Interviewer: The target is an ASCH domain-containing protein from Micromonosporaceae: MDLVLGPLRAAGPIRIGMPFAEAERVLHSLEGYRPPAPGERVNAGFADFESGLSVSVGRGRDGNVEAVEVYGPSRDVTVLYRDIAVFDFPAEEVIRRLSEIAPIQVEDDGMRVLAPELLLSLWRSVLPEGPDDEDGRYFEAALVAVPGYYG

The starting minibinder is: DEEELAKLERILEKMKESFEREVREEVAKLAAAGASPEEIARAVEALRFTYLNRPRHVLKKWRERVARKEQ

Here is the predicted structure of the unmutated complex.
């Protein structure tokens, strides 16, 4: 199963601009949705899935979705921007491929990568400490948003 | 297990530092451009959303990592 990122438009079945409550209902209706455990608290707009995928929907001031962040990797779900599986290739390869499409900004020593013209950002929580370090080899989050989301 | 906990703490501290730096930089940029206080507050809210669920993700990965080591 593929989850397609389309900045300005969608992250899979979640459309930028749709009512936030509708987005929550859509997330909770998707196959593999894992409700919070008893006593577990989650922020509004957040959903975990049995695949290991997580999705966070950002509510704009008008009550509509203005941003979607997807956390991976996940079993059986491929997260795609165009033909790039953003969590399934080393971050350096994803950076290289994105740079062929649009200018990118590399921040936090490579932990955060922005493609402003694509309204897409990628994030990882650490950087590898050497070539054999698997920690930080892959991006862990991808965010798509409306124009002007950051200012 | 002490090493894994220390690693988790470093990751969370780095995320806090990154968030704080990004807020300062965005506020300074918008102020220099003449943005209103409301425009600045909105930009800060967007940054808060970006960092809202990252700690939960990091904790999830940390738990998975610890579980694998104990196997």
């Amino acid at each position: 199963m593929d989850l397609v990122l389309g900045p300005l438009r969608a992250a899979g079945p979640i459309r930028i601009g749709m009512p936030f409550a509708e987005a929550e209902r859509v997330l909770h209706s998707l196959e593999g949705y894992r409700p919070p455990a008893p006593g577990e608290r989650v922020n509004a707009g957040f959903a975990d899935f049995e695949s290991g995928l997580s999705v966070s929907v950002g509510r704009g001031r008008d009550g509509n979705v203005e941003a979607v962040e997807v956390y991976g990797p996940s079993r059986d779900v491929t997260v795609l921007y165009r033909d790039i599986a953003v969590f399934d290739f080393p971050a350096e390869e994803v950076i290289r491929r994105l740079s062929e499409i649009a200018p990118i900004q590399v921040e936090d020593d490579g932990m955060r990568v922005l493609a402003p013209e694509l309204l897409l950002s990628l994030w990882r929580s650490v950087l590898p400490e050497g070539p054999d370090d698997e920690d930080g080899r892959y991006f862990e989050a991808a965010l798509v948003a409306v124009p002007g989301y950051y200012g | 297990d002490e090493e894994e906990l220390a690693k988790l703490e470093r990751i969370l501290e780095k995320m806090k530092e990154s968030f704080e730096r990004e807020v300062r930089e965005e506020v300074a940029k918008l102020a220099a451009a003449g943005a209103s206080p409301e425009e600045i507050a909105r930009a800060v809210e967007a940054l808060r959303f970006t960092y809202l669920n990252r700690p939960r993700h990091v904790l999830k990965k940390w738990r998975e990592r610890v579980a694998r080591k104990e196997q």

Designer: All structures and binding outcomes here are computed by a model rather than measured.

Interviewer: What happens with binder changes M15→V, R42→P and R56→M?

Designer: M15 rests against target W123, R42 meets target R61 and E66, and R56 lies on target F46, forming salt bridges with E40 and D48. The mutant ranks worse, so the starting design remains the reference. V15 hardly reaches W123, P42 keeps only R61, and M56 loses the salt bridges. Lost charge pairing plausibly contributes, as could proline straining the helix.

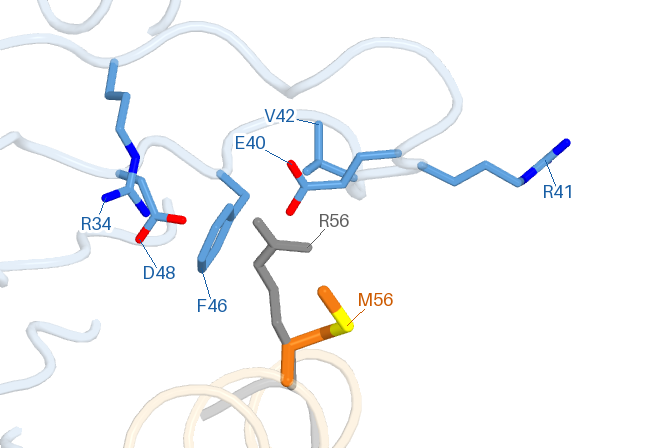
R56→M near target E40, F46 and D48, with the old side chain gray, the new one orange and target residues blue. Here and below, any dashes link polar atoms that lie close in one sampled model; the text follows the consensus of the predictions, so the two can differ.

Interviewer: And R21→K, L30→R and R42→N?

Designer: R21 pairs with target D108, L30 has no lasting contact, and R42 meets target R61 and E66. The ranking is about level, and the reference stays. K21 and N42 largely disengage, while R30 hydrogen-bonds to the backbone of target Y150. Either the lost salt bridges matter little or the new bond compensates.

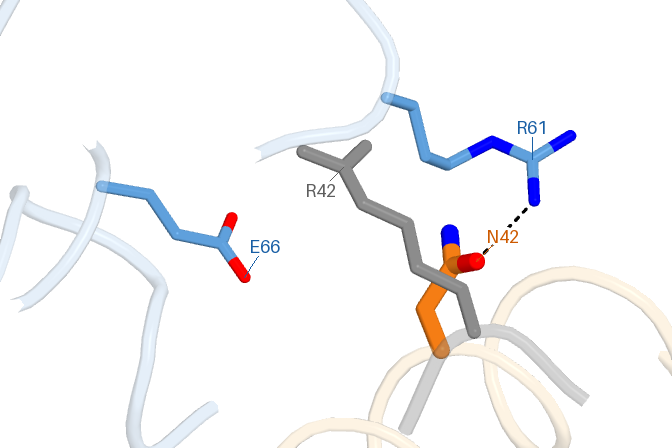
R42→N beside target R61 and E66.

Interviewer: What about E22→Q, E26→K and E45→D?

Designer: E22 pairs with target R112 but sits near the similarly charged D108. E26 grazes target Y150, and E45 has no regular partner. The changes are predicted to be tolerated, without displacing the reference. Q22 hydrogen-bonds to R112, K26 remains peripheral, and D45 pairs with target R61. Relief from repulsion may offset the lost salt bridge at 22.

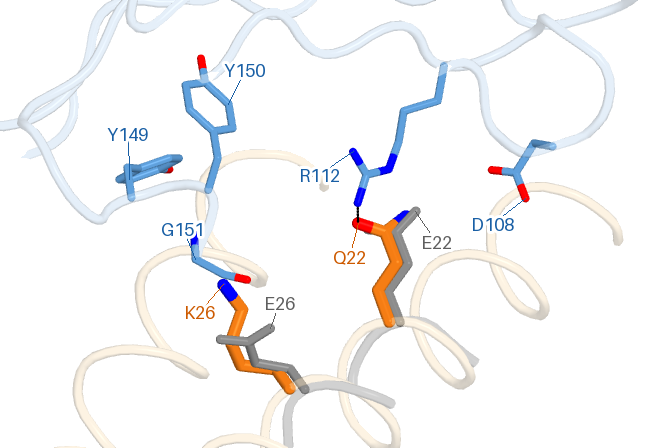
E22→Q and E26→K with target D108, R112 and Y150.

Interviewer: How do F49→Y, T50→V and R54→H fare?

Designer: F49 covers a target patch including S56, G58 and L143, and T50 brushes target E69. R54 pairs with E69 and lies against target Y71 and W123. The mutant ranks far worse and is dropped. Y49 shifts toward target N43 and A44, V50 only skims E69, and H54 replaces the salt bridge with a hydrogen bond. Binder A46 also loses target Y149, suggesting that the second helix sits less well.

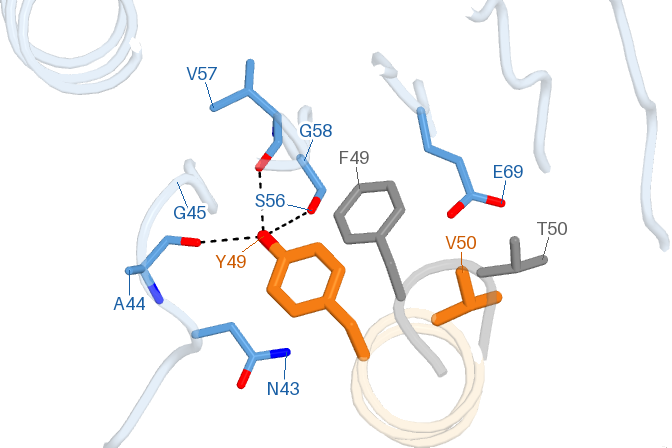
F49→Y and T50→V near target N43, A44, S56 and E69.

Interviewer: Suppose the changes are F49→V, R54→L and V58→A?

Designer: F49 and R54 have those same partners, while V58 lightly touches target W123 and S125. The predicted effect is strongly negative, so the reference holds. The model finds no reliable bound arrangement, leaving no contacts to explain the result.

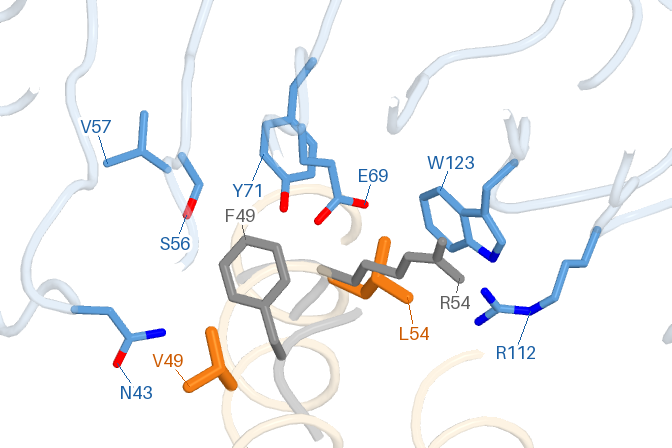
F49→V and R54→L with target S56, E69, Y71 and W123.

Interviewer: What of K14→R, R54→Q and P55→V?

Designer: K14 leans on target M111, R54 meets target E69, Y71 and W123, and P55 has no stable contact. This mutant outperforms the reference in silico and replaces it. Q54 keeps both aromatic neighbours, while binder T50 and N53 now hydrogen-bond to E69. R14 makes only glancing contacts, and V55 has no partner. Removing proline may regularize the helix, but no change is isolated.

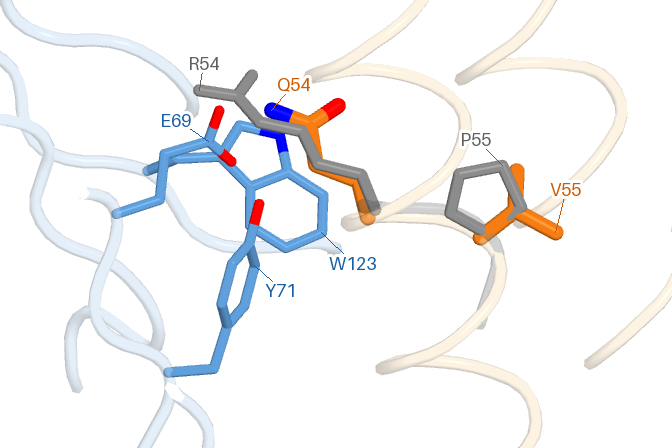
R54→Q and P55→V near target E69, Y71 and W123.

Interviewer: From there, what do N53→D, Q54→L and R56→I do?

Designer: N53 hydrogen-bonds to target N43, S56 and E69, Q54 lies against target Y71 and W123, and R56 pairs with target E40 and D48. The combination is predicted to be very damaging and is discarded. L54 keeps its neighbours, but D53 retains only S56, I56 only target F46, and binder T50 loses E69. Adding negative charge and removing positive charge probably suits this acidic surface poorly.

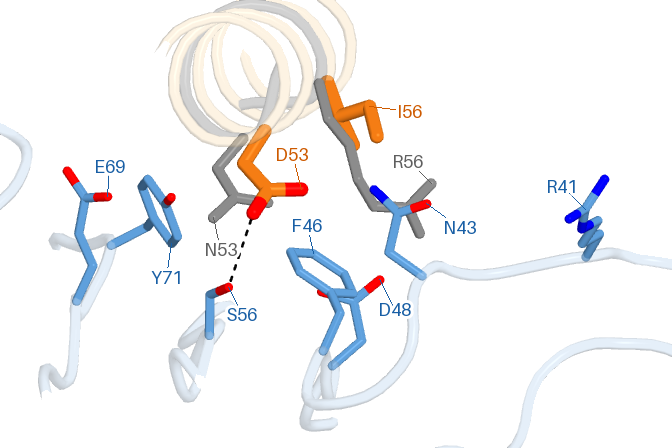
N53→D and R56→I among target F46, D48, S56 and E69.

Interviewer: And R14→V, M15→Y and R65→Y?

Designer: R14 skims target M111, S125 and V126, M15 contacts target W123, and R65 grazes target D135. The mutant underperforms by a wide margin in silico and is set aside. V14 and Y65 lack partners, while Y15 keeps W123 and bonds to the S125 backbone. Binder S18 and R21 both lose target D108, so the bulky ring may displace the first helix.

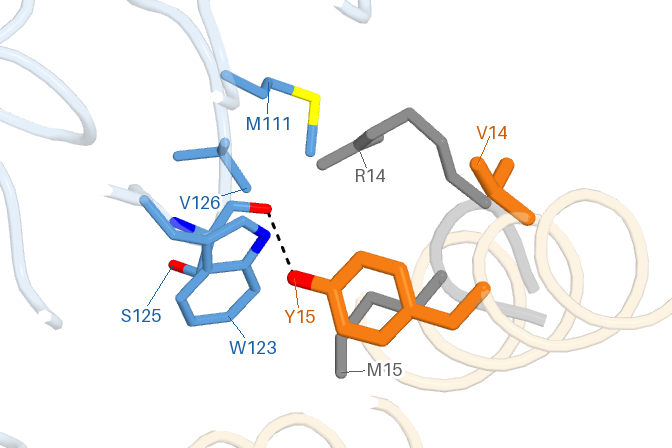
M15→Y and R14→V near target M111, W123 and S125.

Interviewer: What comes of E22→Q, F49→N and L52→E?

Designer: E22 pairs with target R112, close to the acidic E107. F49 touches target G58 and makes a backbone hydrogen bond with target N43, which L52 just reaches. The changes are predicted to be advantageous, and this becomes the reference. Q22 stays against R112, N49 keeps the backbone bond, and E52 hydrogen-bonds to N43. Binder R14 and E39 gain salt bridges with target D109 and R61, respectively. E22→Q appeared earlier without a gain, so the polar pair beside N43 may matter more.

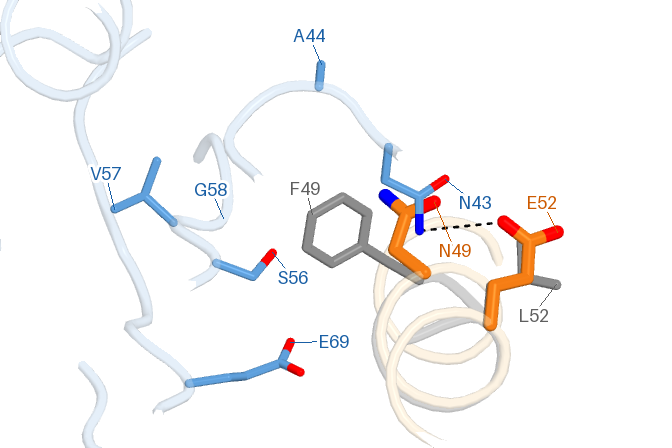
F49→N and L52→E near target N43, S56 and G58.

Interviewer: How about R14→H, K29→Q and N53→F?

Designer: R14 meets target D109 and M111, K29 brushes target Y150 and G151, and N53 hydrogen-bonds to target N43, S56 and E69. The predicted effect is negative, and the reference is kept. H14 and Q29 disengage. F53 fits against target F46 and Y71, but its ring cannot supply those hydrogen bonds, which is a likely cost.

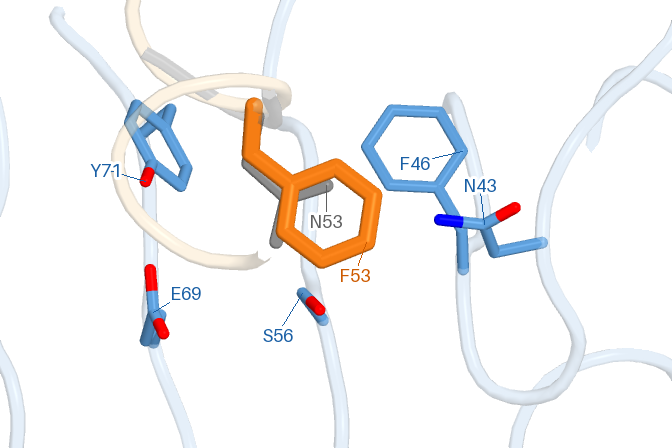
N53→F among target N43, F46, S56, E69 and Y71.

Interviewer: What happens with K7→N, S18→T and Q22→L?

Designer: K7 pairs with target D135, S18 hydrogen-bonds to target D108, and Q22 rests against target R112. The ranking hardly moves, so nothing carries forward. N7 loses its partner, T18 only grazes D108, and L22 still meets R112. These polar contacts of the first helix appear dispensable here.

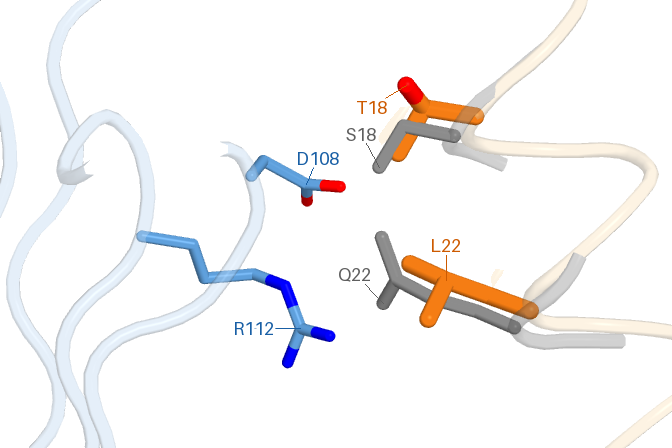
Q22→L and S18→T beside target D108 and R112.

Interviewer: And K29→R, R42→H and Q54→K?

Designer: K29 skims the target's C-terminus, R42 lies along target R61, and Q54 meets target Y71 and W123. The predicted effect is neutral, leaving the reference in place. R29 stays marginal, H42 adds a hydrogen bond to target E66, and K54 keeps both rings. Binder T50 loses target E69 and R14 loses target D109, perhaps cancelling any gain.

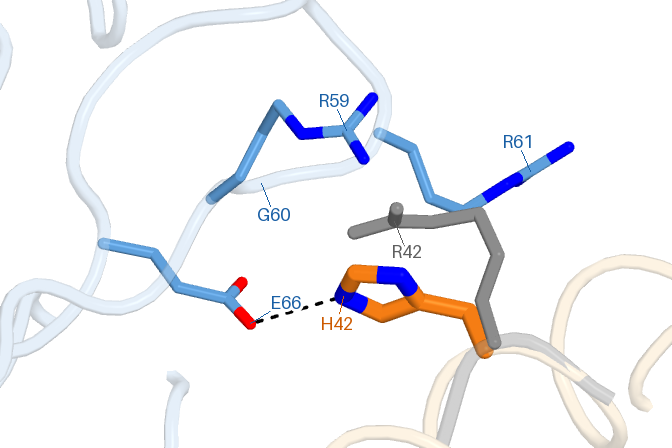
R42→H near target G60, R61 and E66.

Interviewer: What about R21→G, K29→L and R42→Y?

Designer: R21 pairs with target D108, K29 grazes target Y150 and G151, and R42 contacts target R61. The mutant ranks alongside the reference, which stays. G21 and L29 have no partners, while Y42 hydrogen-bonds to the backbone of target R59 and G60. Again, the salt bridge at 21 seems replaceable.

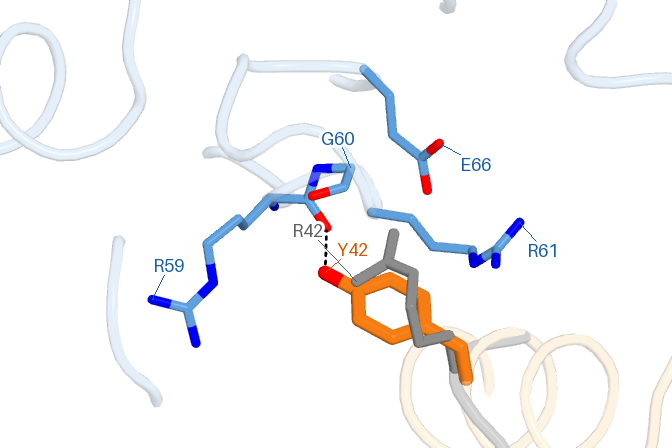
R42→Y with target R59, G60 and R61.

Interviewer: How do R14→D, E39→V and R42→A compare?

Designer: R14 meets target D109 and M111, while E39 pairs with target R61 and R42 lies against it. The changes are predicted to be tolerated but are not adopted. D14 disengages, V39 scarcely reaches R61, and A42 still contacts it. Both lost salt bridges apparently contribute little.

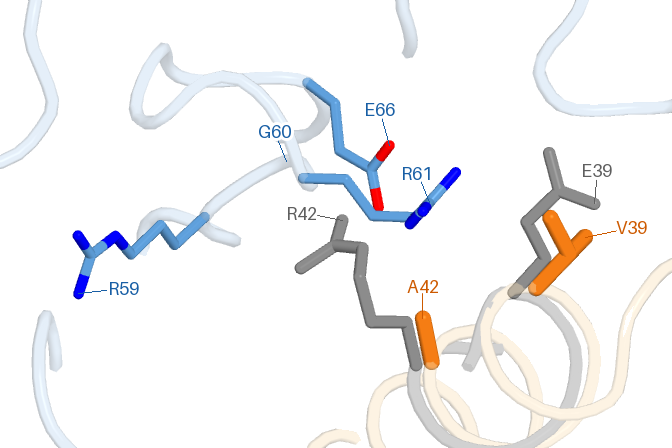
R42→A and E39→V near target R61 and E66.

Interviewer: And R14→D with Q22→K and K61→R?

Designer: R14 has the same partners, Q22 touches target R112, and K61 has no consistent contact. The mutant underperforms in silico and is dropped. D14 disengages again, and the new R61 pairs with target E140. K22 pairs with target D108 but puts positive charge beside R112, while binder S18 loses D108 and T50 loses target E69. Since R14→D was tolerated before, suspicion falls on the other changes, particularly that repulsion.

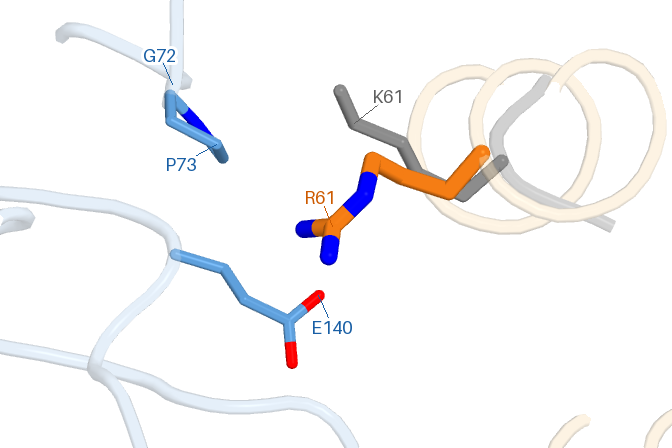
K61→R near target P73 and E140.

Interviewer: What do I11→E, N53→H and Q54→E give?

Designer: I11 sits against target V126, N53 hydrogen-bonds to target N43, S56 and E69, and Q54 meets target Y71 and W123. The ranking is essentially unchanged, and the reference stands. E11 lies near the acidic target D135, H53 preserves bonds to N43 and E69, and E54 keeps both rings while pairing with target R112. Histidine probably substitutes because it can still donate a hydrogen bond.

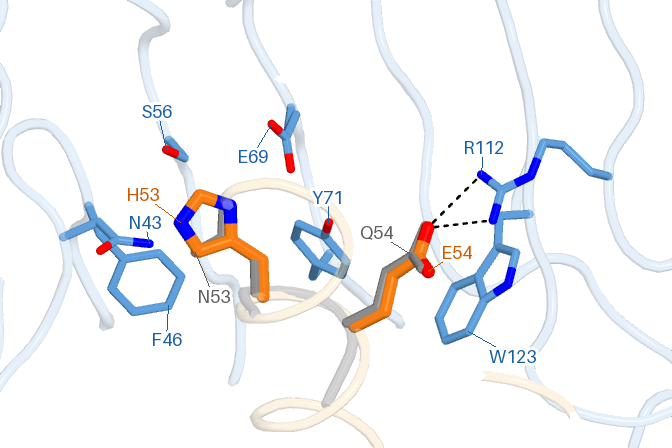
N53→H and Q54→E among target N43, E69, Y71, R112 and W123.

Interviewer: Which design is best overall?

Designer: The one carrying K14→R, E22→Q, F49→N, L52→E, R54→Q and P55→V. It ranks far better than the start, with a confidently predicted interface. Its sequence is: DEEELAKLERILERMKESFERQVREEVAKLAAAGASPEEIARAVEALRNTYENQVRHVLKKWRERVARKEQ

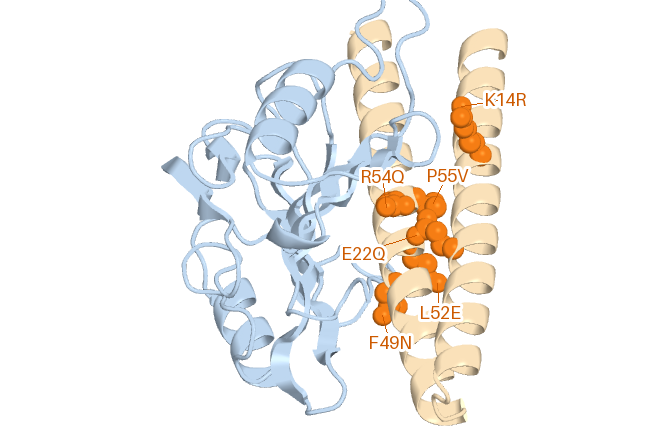
The final complex, with the target pale blue, the binder pale orange and side chains that differ from the start as orange spheres.

Interviewer: What does this target want from a binder?

Designer: The changes come in groups, so each preference is an inference. The predictions favor a polar core on the second helix: N49 and E52 beside target N43, T50 at target E69, and asparagine or histidine at 53 to hydrogen-bond with both. They favor glutamine at 54 against target Y71 and W123, with lysine or glutamate tolerated, and arginine at 56 facing target E40 and D48. Binder H57, never varied, also meets those rings and target E140.

On the first helix, they favor flexible methionine at 15 against target W123 and an uncharged residue at 22 beside target R112. Binder positions 7, 21, 29, 39 and 42 look permissive, and extra contacts at 42 bring no predicted gain.

The substitutions to avoid are those seen only in lower-ranking mutants, chiefly valine or tyrosine at 15 or 49, lysine at 22, proline at 42, aspartate or phenylalanine at 53, leucine or histidine at 54, and hydrophobic replacements for R56.